# Minibinder mutations against a Flavobacteriaceae DinB-like protein

The target is a DinB-like domain-containing protein from Flavobacteriaceae, and the sequence shown may be just one domain of it.

Target sequence: MEYTFDICLKNRHLLERFIKSHTLEELNKIPDGFNNNIIWNIGHSIATQQLLTYGLSGLTPSVSMEFINSYKKGTKPERDVTQEEVCLMHEMLFDTLKTLQRDYKAGIFKDFKEYTLSTTGGTLSKVEHGLDFNNFHEGLHLGCIIQLSKLVKD

The binder is an 85-residue minibinder.

Starting sequence: GDELRKRFEETYNELKNLYDSGYFDGFNGGDDEELEKEANEIIELIVFILEYVEKNKDDFSDEEKEEYEKLMPKIFYKIIGYLIE

Here is the predicted structure of the unmutated complex.
Amino acid sequence: MEYTFDICLKNRHLLERFIKSHTLEELNKIPDGFNNNIIWNIGHSIATQQLLTYGLSGLTPSVSMEFINSYKKGTKPERDVTQEEVCLMHEMLFDTLKTLQRDYKAGIFKDFKEYTLSTTGGTLSKVEHGLDFNNFHEGLHLGCIIQLSKLVKD
Amino acid sequence: GDELRKRFEETYNELKNLYDSGYFDGFNGGDDEELEKEANEIIELIVFILEYVEKNKDDFSDEEKEEYEKLMPKIFYKIIGYLIE
């Protein structure tokens, strides 16, 4: 799993670059034809990792349930996030990964609810499958962010 | 104050009764739009419980906080298949 965690770290650094290279207004902007924004896709990436690992393992996520509820599947920005919320999310990019890697090495992921992905039809039966799919999922949302970035910068 | 505390207690007790009755065992992760809607309603109640306890932590003993917070992950685990991707 060491390589899987390295890829996740690389993805989080790419997400961090979008936070650092966009204004608060740009992070919050929902371009015509889109239902969300850059900051939502970042929050969604954080929330979904927590669900695919802690959630499917019956463990308490390392972010609040309010955060998960705000960024889970089917949500959209209902208001602009504040600069303070962006700063917290920036910290969460790395704090969530650090905590997850520590907990994985500690062996706390014992039970796992079998879950069939609606996106691929693949079945997750252990936390390592959730970690592998999470890298794919974060890549999809990074692609969304790249397109949103082009629209809000123009 | 007392109205929000009453709503908290009623919400917790309803979730507990549903959990103890096996209501959430029907959330098997299939493609069911009605169960998905219910799961999203249930997570709102879970968030309400957890946020109330956190915001009013001085009003609760450690034992009470553990009681109120212990059930929420168990319910969440039952409904999670409707909340992912």

The site on the target includes a helical patch around Leu51, Leu52, Gly55 and Leu56, a second helical stretch from Met65 to Asn69, and strand residues Tyr115 and Leu117. Nearby loops contribute Gly58, Lys72, Lys73, Asp111, Lys113, Ser118 and Thr119. The binder meets this surface with its second and third helices and its C-terminal tail.

All structures and binding effects here are computed predictions, not experimental findings. Each trial mutates the best design so far, called the reference, and is compared with it.

## Trial 1: histidine in place of Val47, tryptophan in place of Tyr77, glutamine in place of Leu83

Predicted affinity is much lower with these mutations, and the starting design stays the reference. In that design, Val47 on helix 2 rests against target Met65, Glu66 and Asn69. On helix 3, Tyr77 lies over target Ser57, Gly58 and Lys113, and Leu83 meets target Lys72. The variant has no reliable modelled placement, so its contacts cannot single out a cause.

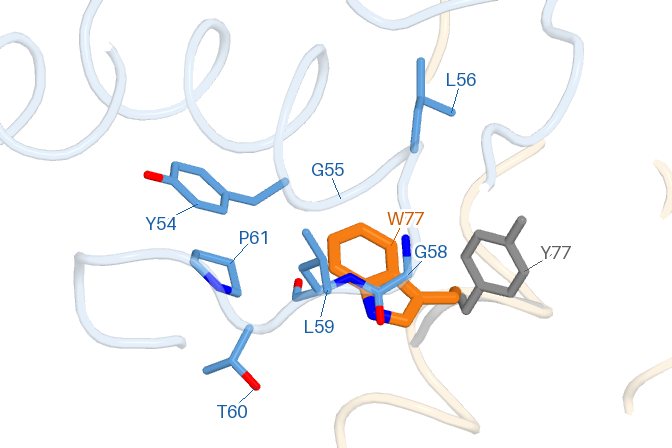
Tryptophan in place of Tyr77 near target Leu56, Gly58 and Leu59, with the variant laid onto the earlier pose (old side chain gray, new one orange, target residues blue). Each close-up shows one of several predicted models, with close polar atoms joined by dashes; the discussion ignores those that don't recur across predictions.

## Trial 2: tryptophan in place of Tyr77, proline in place of Gly81, phenylalanine in place of Leu83

These helix 3 mutations give higher predicted affinity and form the new reference. Trp77 adds a hydrogen bond to the backbone of target Leu56 and reaches Asp111, although the backbone bonds from binder positions 77 and 78 to target Lys113 disappear. Where glycine only grazed target Tyr115, Pro81 packs against it and Lys113. Phe83 keeps the contact with target Lys72 and gains a backbone-to-backbone bond with Lys73. Fuller packing may explain the gain, but no one mutation can be credited.

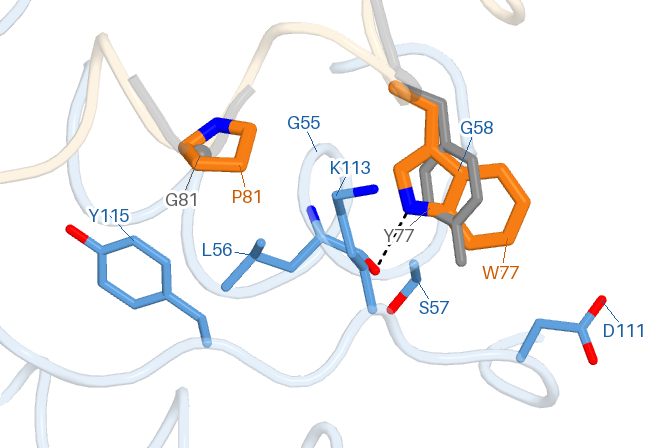
Tryptophan in place of Tyr77 and proline in place of Gly81, with target Leu56, Asp111, Lys113 and Tyr115.

## Trial 3: isoleucine in place of Phe83

Predicted affinity is lower, so Phe83 stays. Isoleucine only brushes target Lys72 and loses the backbone bond to Lys73, a residue to which binder Glu85 now bonds. Binder Ile43 also leaves target Met65 and Lys72, and Ile84 loses its backbone bond to target Tyr115. A short, branched side chain probably covers the lysine's hydrocarbon stem less well than a flat ring does.

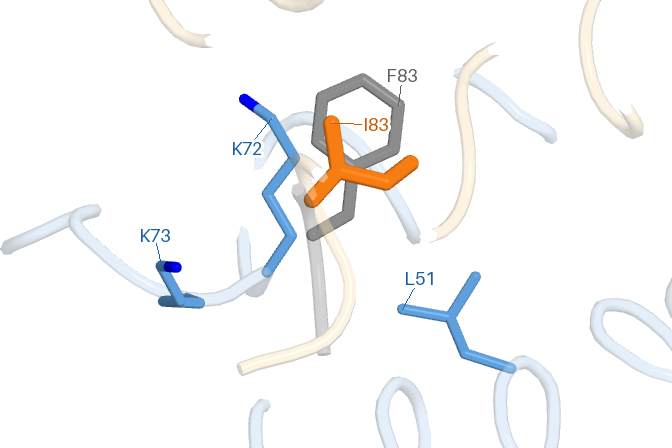
Isoleucine in place of Phe83, with target Leu51, Lys72 and Lys73.

## Trial 4: valine in place of Ile80

The smaller side chain gives higher predicted affinity, and Val80 joins the reference. This helix 3 position keeps its packing against target Gly55 and Leu56, while the contact with Leu51 drops out in this model. The contacts do not explain the gain, though one carbon fewer might let the helix settle more comfortably over the glycine.

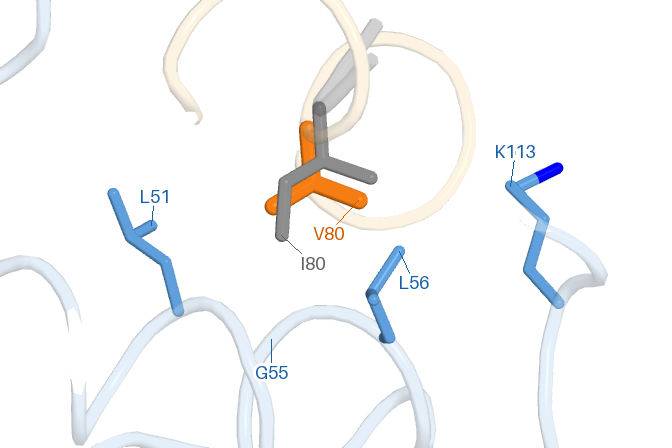
Valine in place of Ile80, with target Leu51, Gly55 and Leu56.

## Trial 5: aspartate in place of Glu44, lysine in place of Pro81, aspartate in place of Glu85

Together these leave predicted affinity far lower, and none is kept. Asp44 on helix 2 preserves the hydrogen bond to target Asn69. Lys81 retains proline's packing and adds a bond to the backbone of target Glu114. At the C-terminus, Asp85 still bonds to target Tyr115 and Thr119, but engages Ser118 less fully and no longer reaches Phe133. Binder Trp77 also loses its bond to target Leu56. The shorter acid at 85 and the loss of rigid proline are both plausible causes.

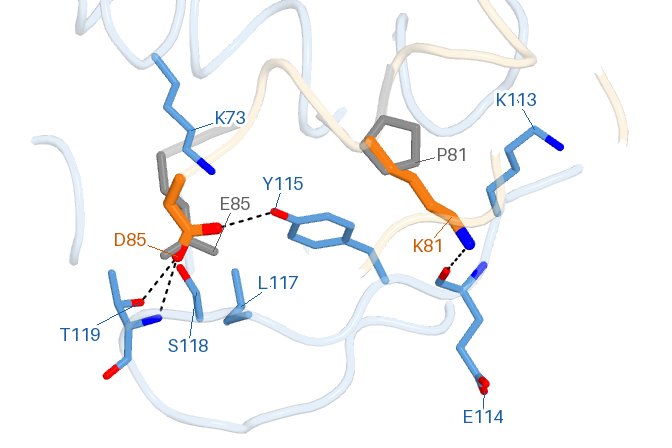
Aspartate in place of Glu85 and lysine in place of Pro81, with target Glu114, Tyr115, Ser118 and Thr119.

## Trial 6: tryptophan in place of Pro81

Predicted affinity falls sharply, and Pro81 is retained. Tryptophan keeps target Lys113 but trades Tyr115 for Gly55 and Leu56, and the binder shifts. Some new contacts form, but binder Asn40 loses its bond to target Lys72, and Ile43 leaves target Met65 and Asn69. The large ring system seems too bulky for the space proline occupies.

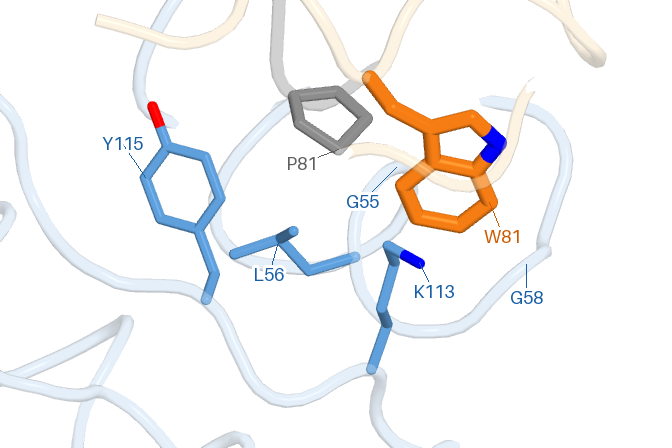
Tryptophan in place of Pro81, with target Gly55, Leu56, Lys113 and Tyr115.

## Trial 7: glutamine in place of Trp77

With glutamine, predicted affinity is higher, and this becomes the reference. Gln77 keeps the hydrogen bond to the backbone of target Leu56, adds one to the backbone of Asp111, and still lies along Ser57, Gly58 and Lys113. A slim, flexible amide seems well suited to bridging these exposed backbone groups. Elsewhere, binder Asn28 bonds to target Lys113, Ile46 reaches target Met65 and Pro73 reaches target Leu59, while Val47 leaves target Asn69.

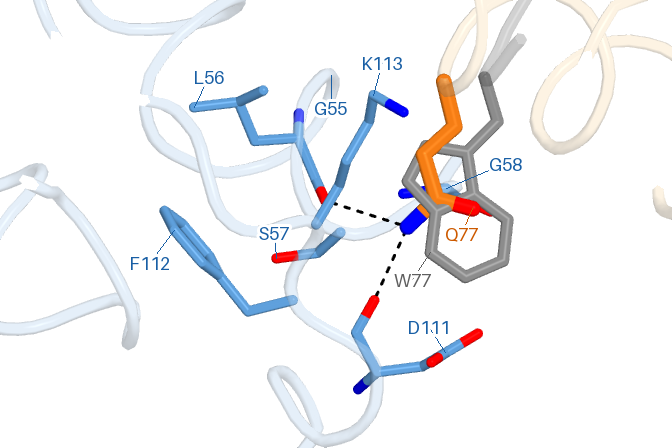
Glutamine in place of Trp77, with target Leu56, Gly58, Asp111 and Lys113.

## Trial 8: methionine in place of Phe76, tyrosine in place of Gln77, glutamate in place of Tyr82

This helix 3 combination has much lower predicted affinity and is dropped. Phe76 covered target Leu51, Gly55 and Met65, whereas methionine reaches only Met65. Tyr77 keeps the bond to target Asp111 but not the one to Leu56. Position 82 merely skims target Lys73 either way. The bond from binder Asn28 to target Lys113 and the salt bridge from binder Lys74 to target Asp111 also vanish. Losses around 76 and 77 are the likelier explanation.

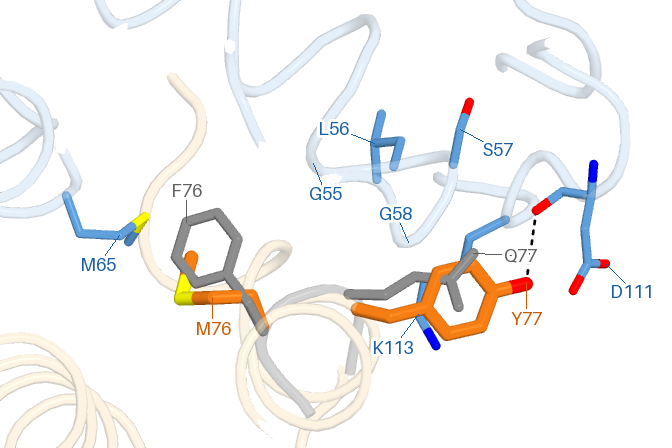
Tyrosine in place of Gln77 and methionine in place of Phe76, with target Gly55, Leu56, Met65 and Asp111.

## Trial 9: aspartate in place of Glu33

Predicted affinity is essentially unchanged, as fits a helix 2 position where neither acid makes lasting contact with the target. The reference keeps Glu33.

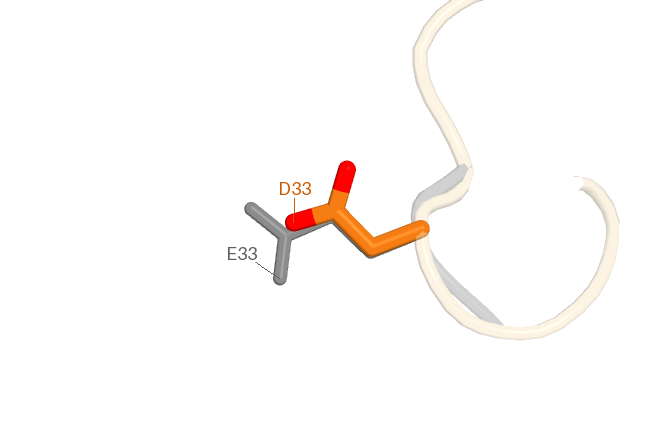
Aspartate in place of Glu33, with no target residue close enough to draw.

## Trial 10: leucine in place of Phe83

Restoring the starting residue makes predicted affinity much lower, so Phe83 remains. Leucine keeps both the packing on target Lys72 and the backbone bond with Lys73. Binder Asn28 loses target Lys113, but Glu36 gains a salt bridge to target Lys73 and Phe76 reaches target Ile68. These changes do not readily explain so large a drop. Taken with isoleucine, the result suggests that the aromatic ring matters.

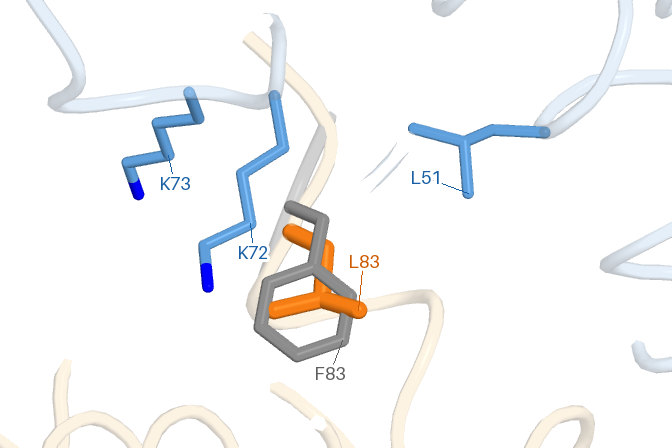
Leucine in place of Phe83, with target Leu51, Lys72 and Lys73.

## Trial 11: lysine in place of Glu51, methionine in place of Lys78, phenylalanine in place of Tyr82

The three mutations leave predicted affinity about level, and the reference stands. On binder helix 2, Lys51 turns a like-charge pairing with target Glu66 into a salt bridge. Positions 78 and 82 remain in only glancing contact with target Lys113 and Lys73, respectively. The new charge pair may be exposed to water, where salt bridges often add little.

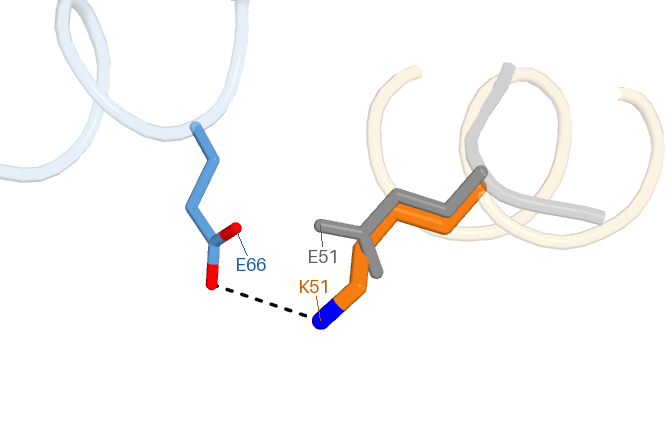
Lysine in place of Glu51, with target Glu66.

## Trial 12: tyrosine in place of Phe76

Adding a hydroxyl lowers predicted affinity, and Phe76 is kept. The ring still sits against target Leu51, Gly55 and Met65, but binder Ile43 loses Met65. The hydroxyl gains no hydrogen bond to the target and probably fits poorly in these nonpolar surroundings.

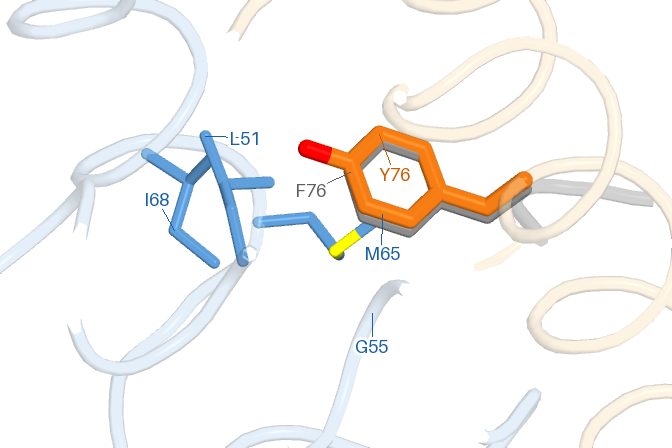
Tyrosine in place of Phe76, with target Leu51, Gly55, Met65 and Ile68.

## Trial 13: proline in place of Lys74

There is no clear change in predicted affinity, and Lys74 stays. Proline gives up the salt bridge from helix 3 to target Asp111 and makes only faint contact with Gly58. That bridge therefore appears dispensable.

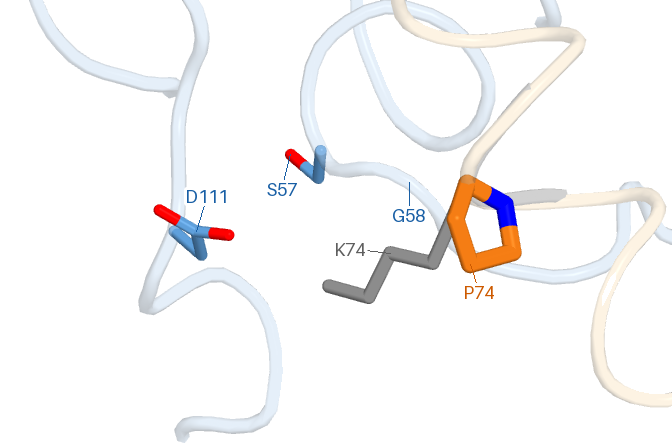
Proline in place of Lys74, with target Ser57, Gly58 and Asp111.

## Trial 14: aspartate in place of Glu44

On its own, this mutation leaves predicted affinity about the same and is not adopted. Either acid hydrogen-bonds to target Asn69, which binder Val47 now touches again. This points toward positions 81 and 85 as the source of the drop in trial 5.

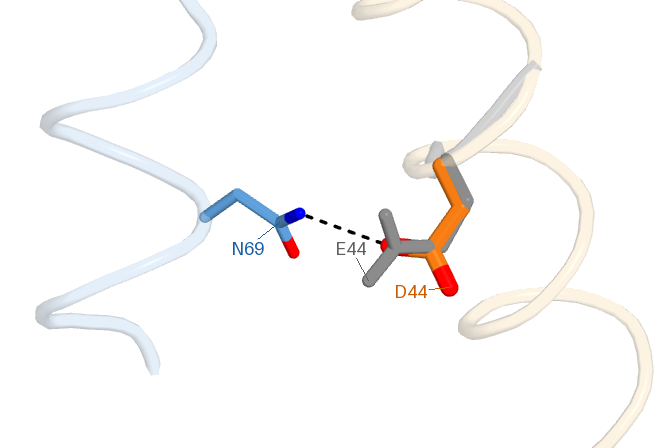
Aspartate in place of Glu44, with target Asn69.

## Trial 15: tyrosine in place of Ile43, tyrosine in place of Pro81, methionine in place of Glu85

Predicted affinity is far lower for this set, which is discarded. On helix 2, Tyr43 bonds to the backbone of target Met65 and Asn69 but leaves Lys72, while binder Ile46 and Leu50 lose Met65. Tyr81 keeps only target Tyr115. Met85 moves to target Phe133 and His137, abandoning glutamate's bonds to Tyr115, Ser118 and Thr119. Losing that polar network probably contributes, though the other mutations may too.

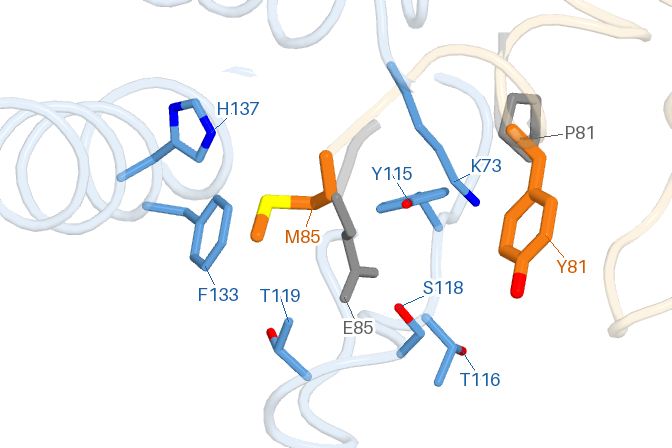
Methionine in place of Glu85 and tyrosine in place of Pro81, with target Tyr115, Ser118, Phe133 and His137.

## Trial 16: lysine in place of Pro81, glutamate in place of Phe83, phenylalanine in place of Glu85

The variant shows much lower predicted affinity, leaving the reference as it is. Lys81 again bonds to the backbone of target Glu114. Glu83 forms a salt bridge with target Lys72 but loses the backbone bond with Lys73. Phe85 rests against target Thr119, Phe133 and His137 without any of glutamate's hydrogen bonds. The new contacts evidently do not make up for those lost.

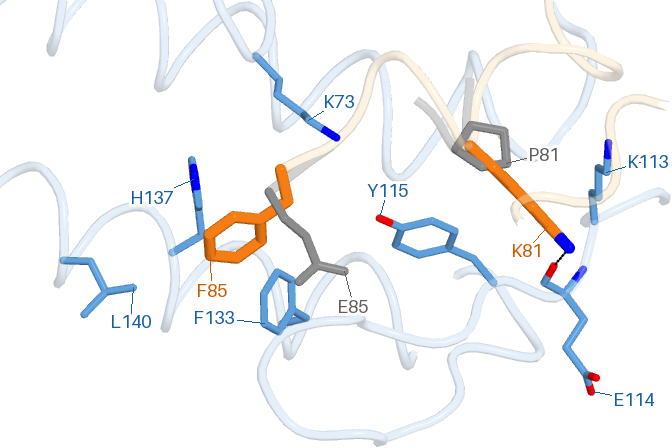
Phenylalanine in place of Glu85 and lysine in place of Pro81, with target Glu114, Tyr115, Phe133 and His137.

## Trial 17: serine in place of Gln77

Serine brings a large fall in predicted affinity, so Gln77 stays. It bonds to the backbone of target Gly55 and Gly58 instead of Leu56 and Asp111, and glutamine's packing is gone. Binder Asn28, Ile43 and Lys74 also lose contacts. Polarity alone seems insufficient, since serine is too short to span the two stretches of backbone.

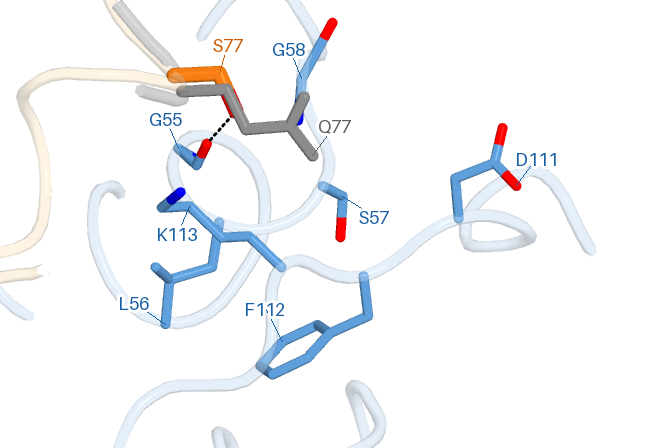
Serine in place of Gln77, with target Gly55, Leu56, Gly58 and Asp111.

## Trial 18: phenylalanine in place of Val80, histidine in place of Ile84, glutamine in place of Glu85

Predicted affinity comes out much lower, and none of these is carried forward. Phe80 extends valine's contacts to target Tyr115. In the tail, His84 keeps target Leu52 and Tyr115 but loses isoleucine's hold on Leu51 and Leu56. Gln85 makes only backbone bonds, to target Lys73 and Ser118, and binder Phe83 loses its bond with Lys73. Crowding at 80, polarity at 84 and the missing charge at 85 could each contribute.

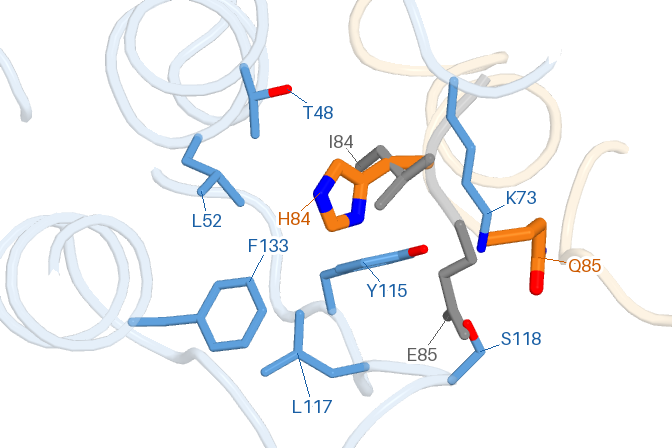
Glutamine in place of Glu85 and histidine in place of Ile84, with target Leu52, Tyr115 and Ser118, and the old binder laid onto the new pose.

## Trial 19: alanine in place of Glu51

Predicted affinity holds roughly steady, and the reference is unchanged. Alanine removes the like-charge pairing with target Glu66 and makes no lasting contact of its own. As in trial 11, charge here seems to matter little.

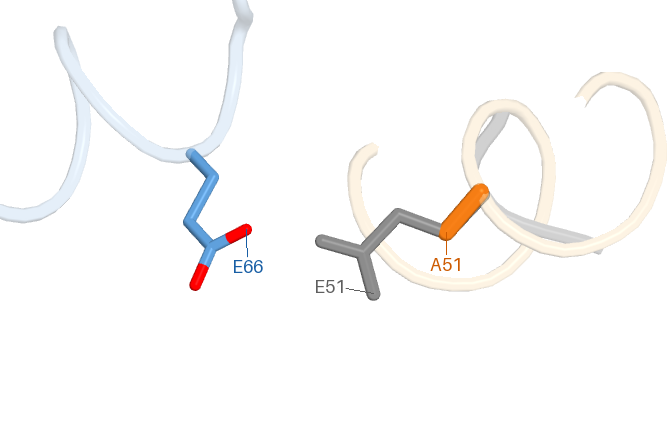
Alanine in place of Glu51, with target Glu66.

## The final design

The best design is the reference from trial 7, with glutamine in place of Tyr77, valine in place of Ile80, proline in place of Gly81 and phenylalanine in place of Leu83. Its interface is modelled with confidence, and its predicted affinity is much higher than that of the starting design.

Final sequence: GDELRKRFEETYNELKNLYDSGYFDGFNGGDDEELEKEANEIIELIVFILEYVEKNKDDFSDEEKEEYEKLMPKIFQKIVPYFIE

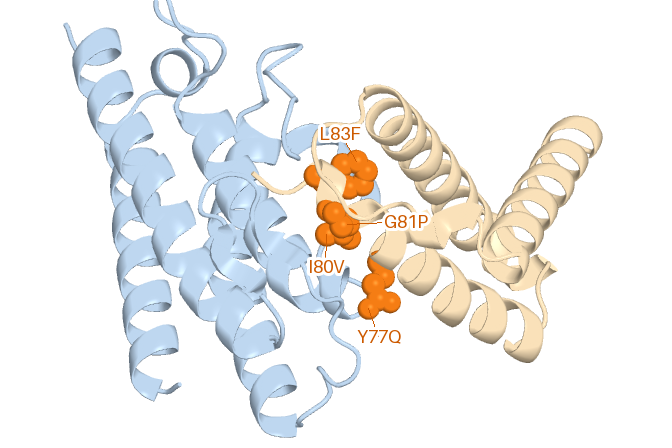
The whole final complex, with the target pale blue, the binder pale orange and side chains that differ from the start as orange spheres.

## What this target wants from a binder

The predictions favor a closely fitted helix 3. Binder Phe76 and Val80 cover the nonpolar patch around target Leu51, Gly55 and Leu56, where an added hydroxyl at 76 or the larger isoleucine at 80 does worse. Position 77 favors glutamine, which bridges the backbone of target Leu56 and Asp111, over bulky tryptophan or short serine. Compact proline at 81 suits target Lys113 and Tyr115 far better than tryptophan. Against target Lys72, position 83 favors phenylalanine over leucine or isoleucine.

In the tail, the models support keeping hydrophobic Ile84 against the target's leucines and Glu85 bonded to target Tyr115, Ser118 and Thr119. Every variant replacing either has much lower predicted affinity, though neither is changed alone.

On helix 2, binder Ile43, Ile46, Val47 and Leu50 supply nonpolar packing around target Met65, and either acid serves at 44. The mutations tried at binder positions 33, 51 and 74 make little predicted difference, so the models favor preserving shape and hydrogen bonds at the center over tuning charges at the edge.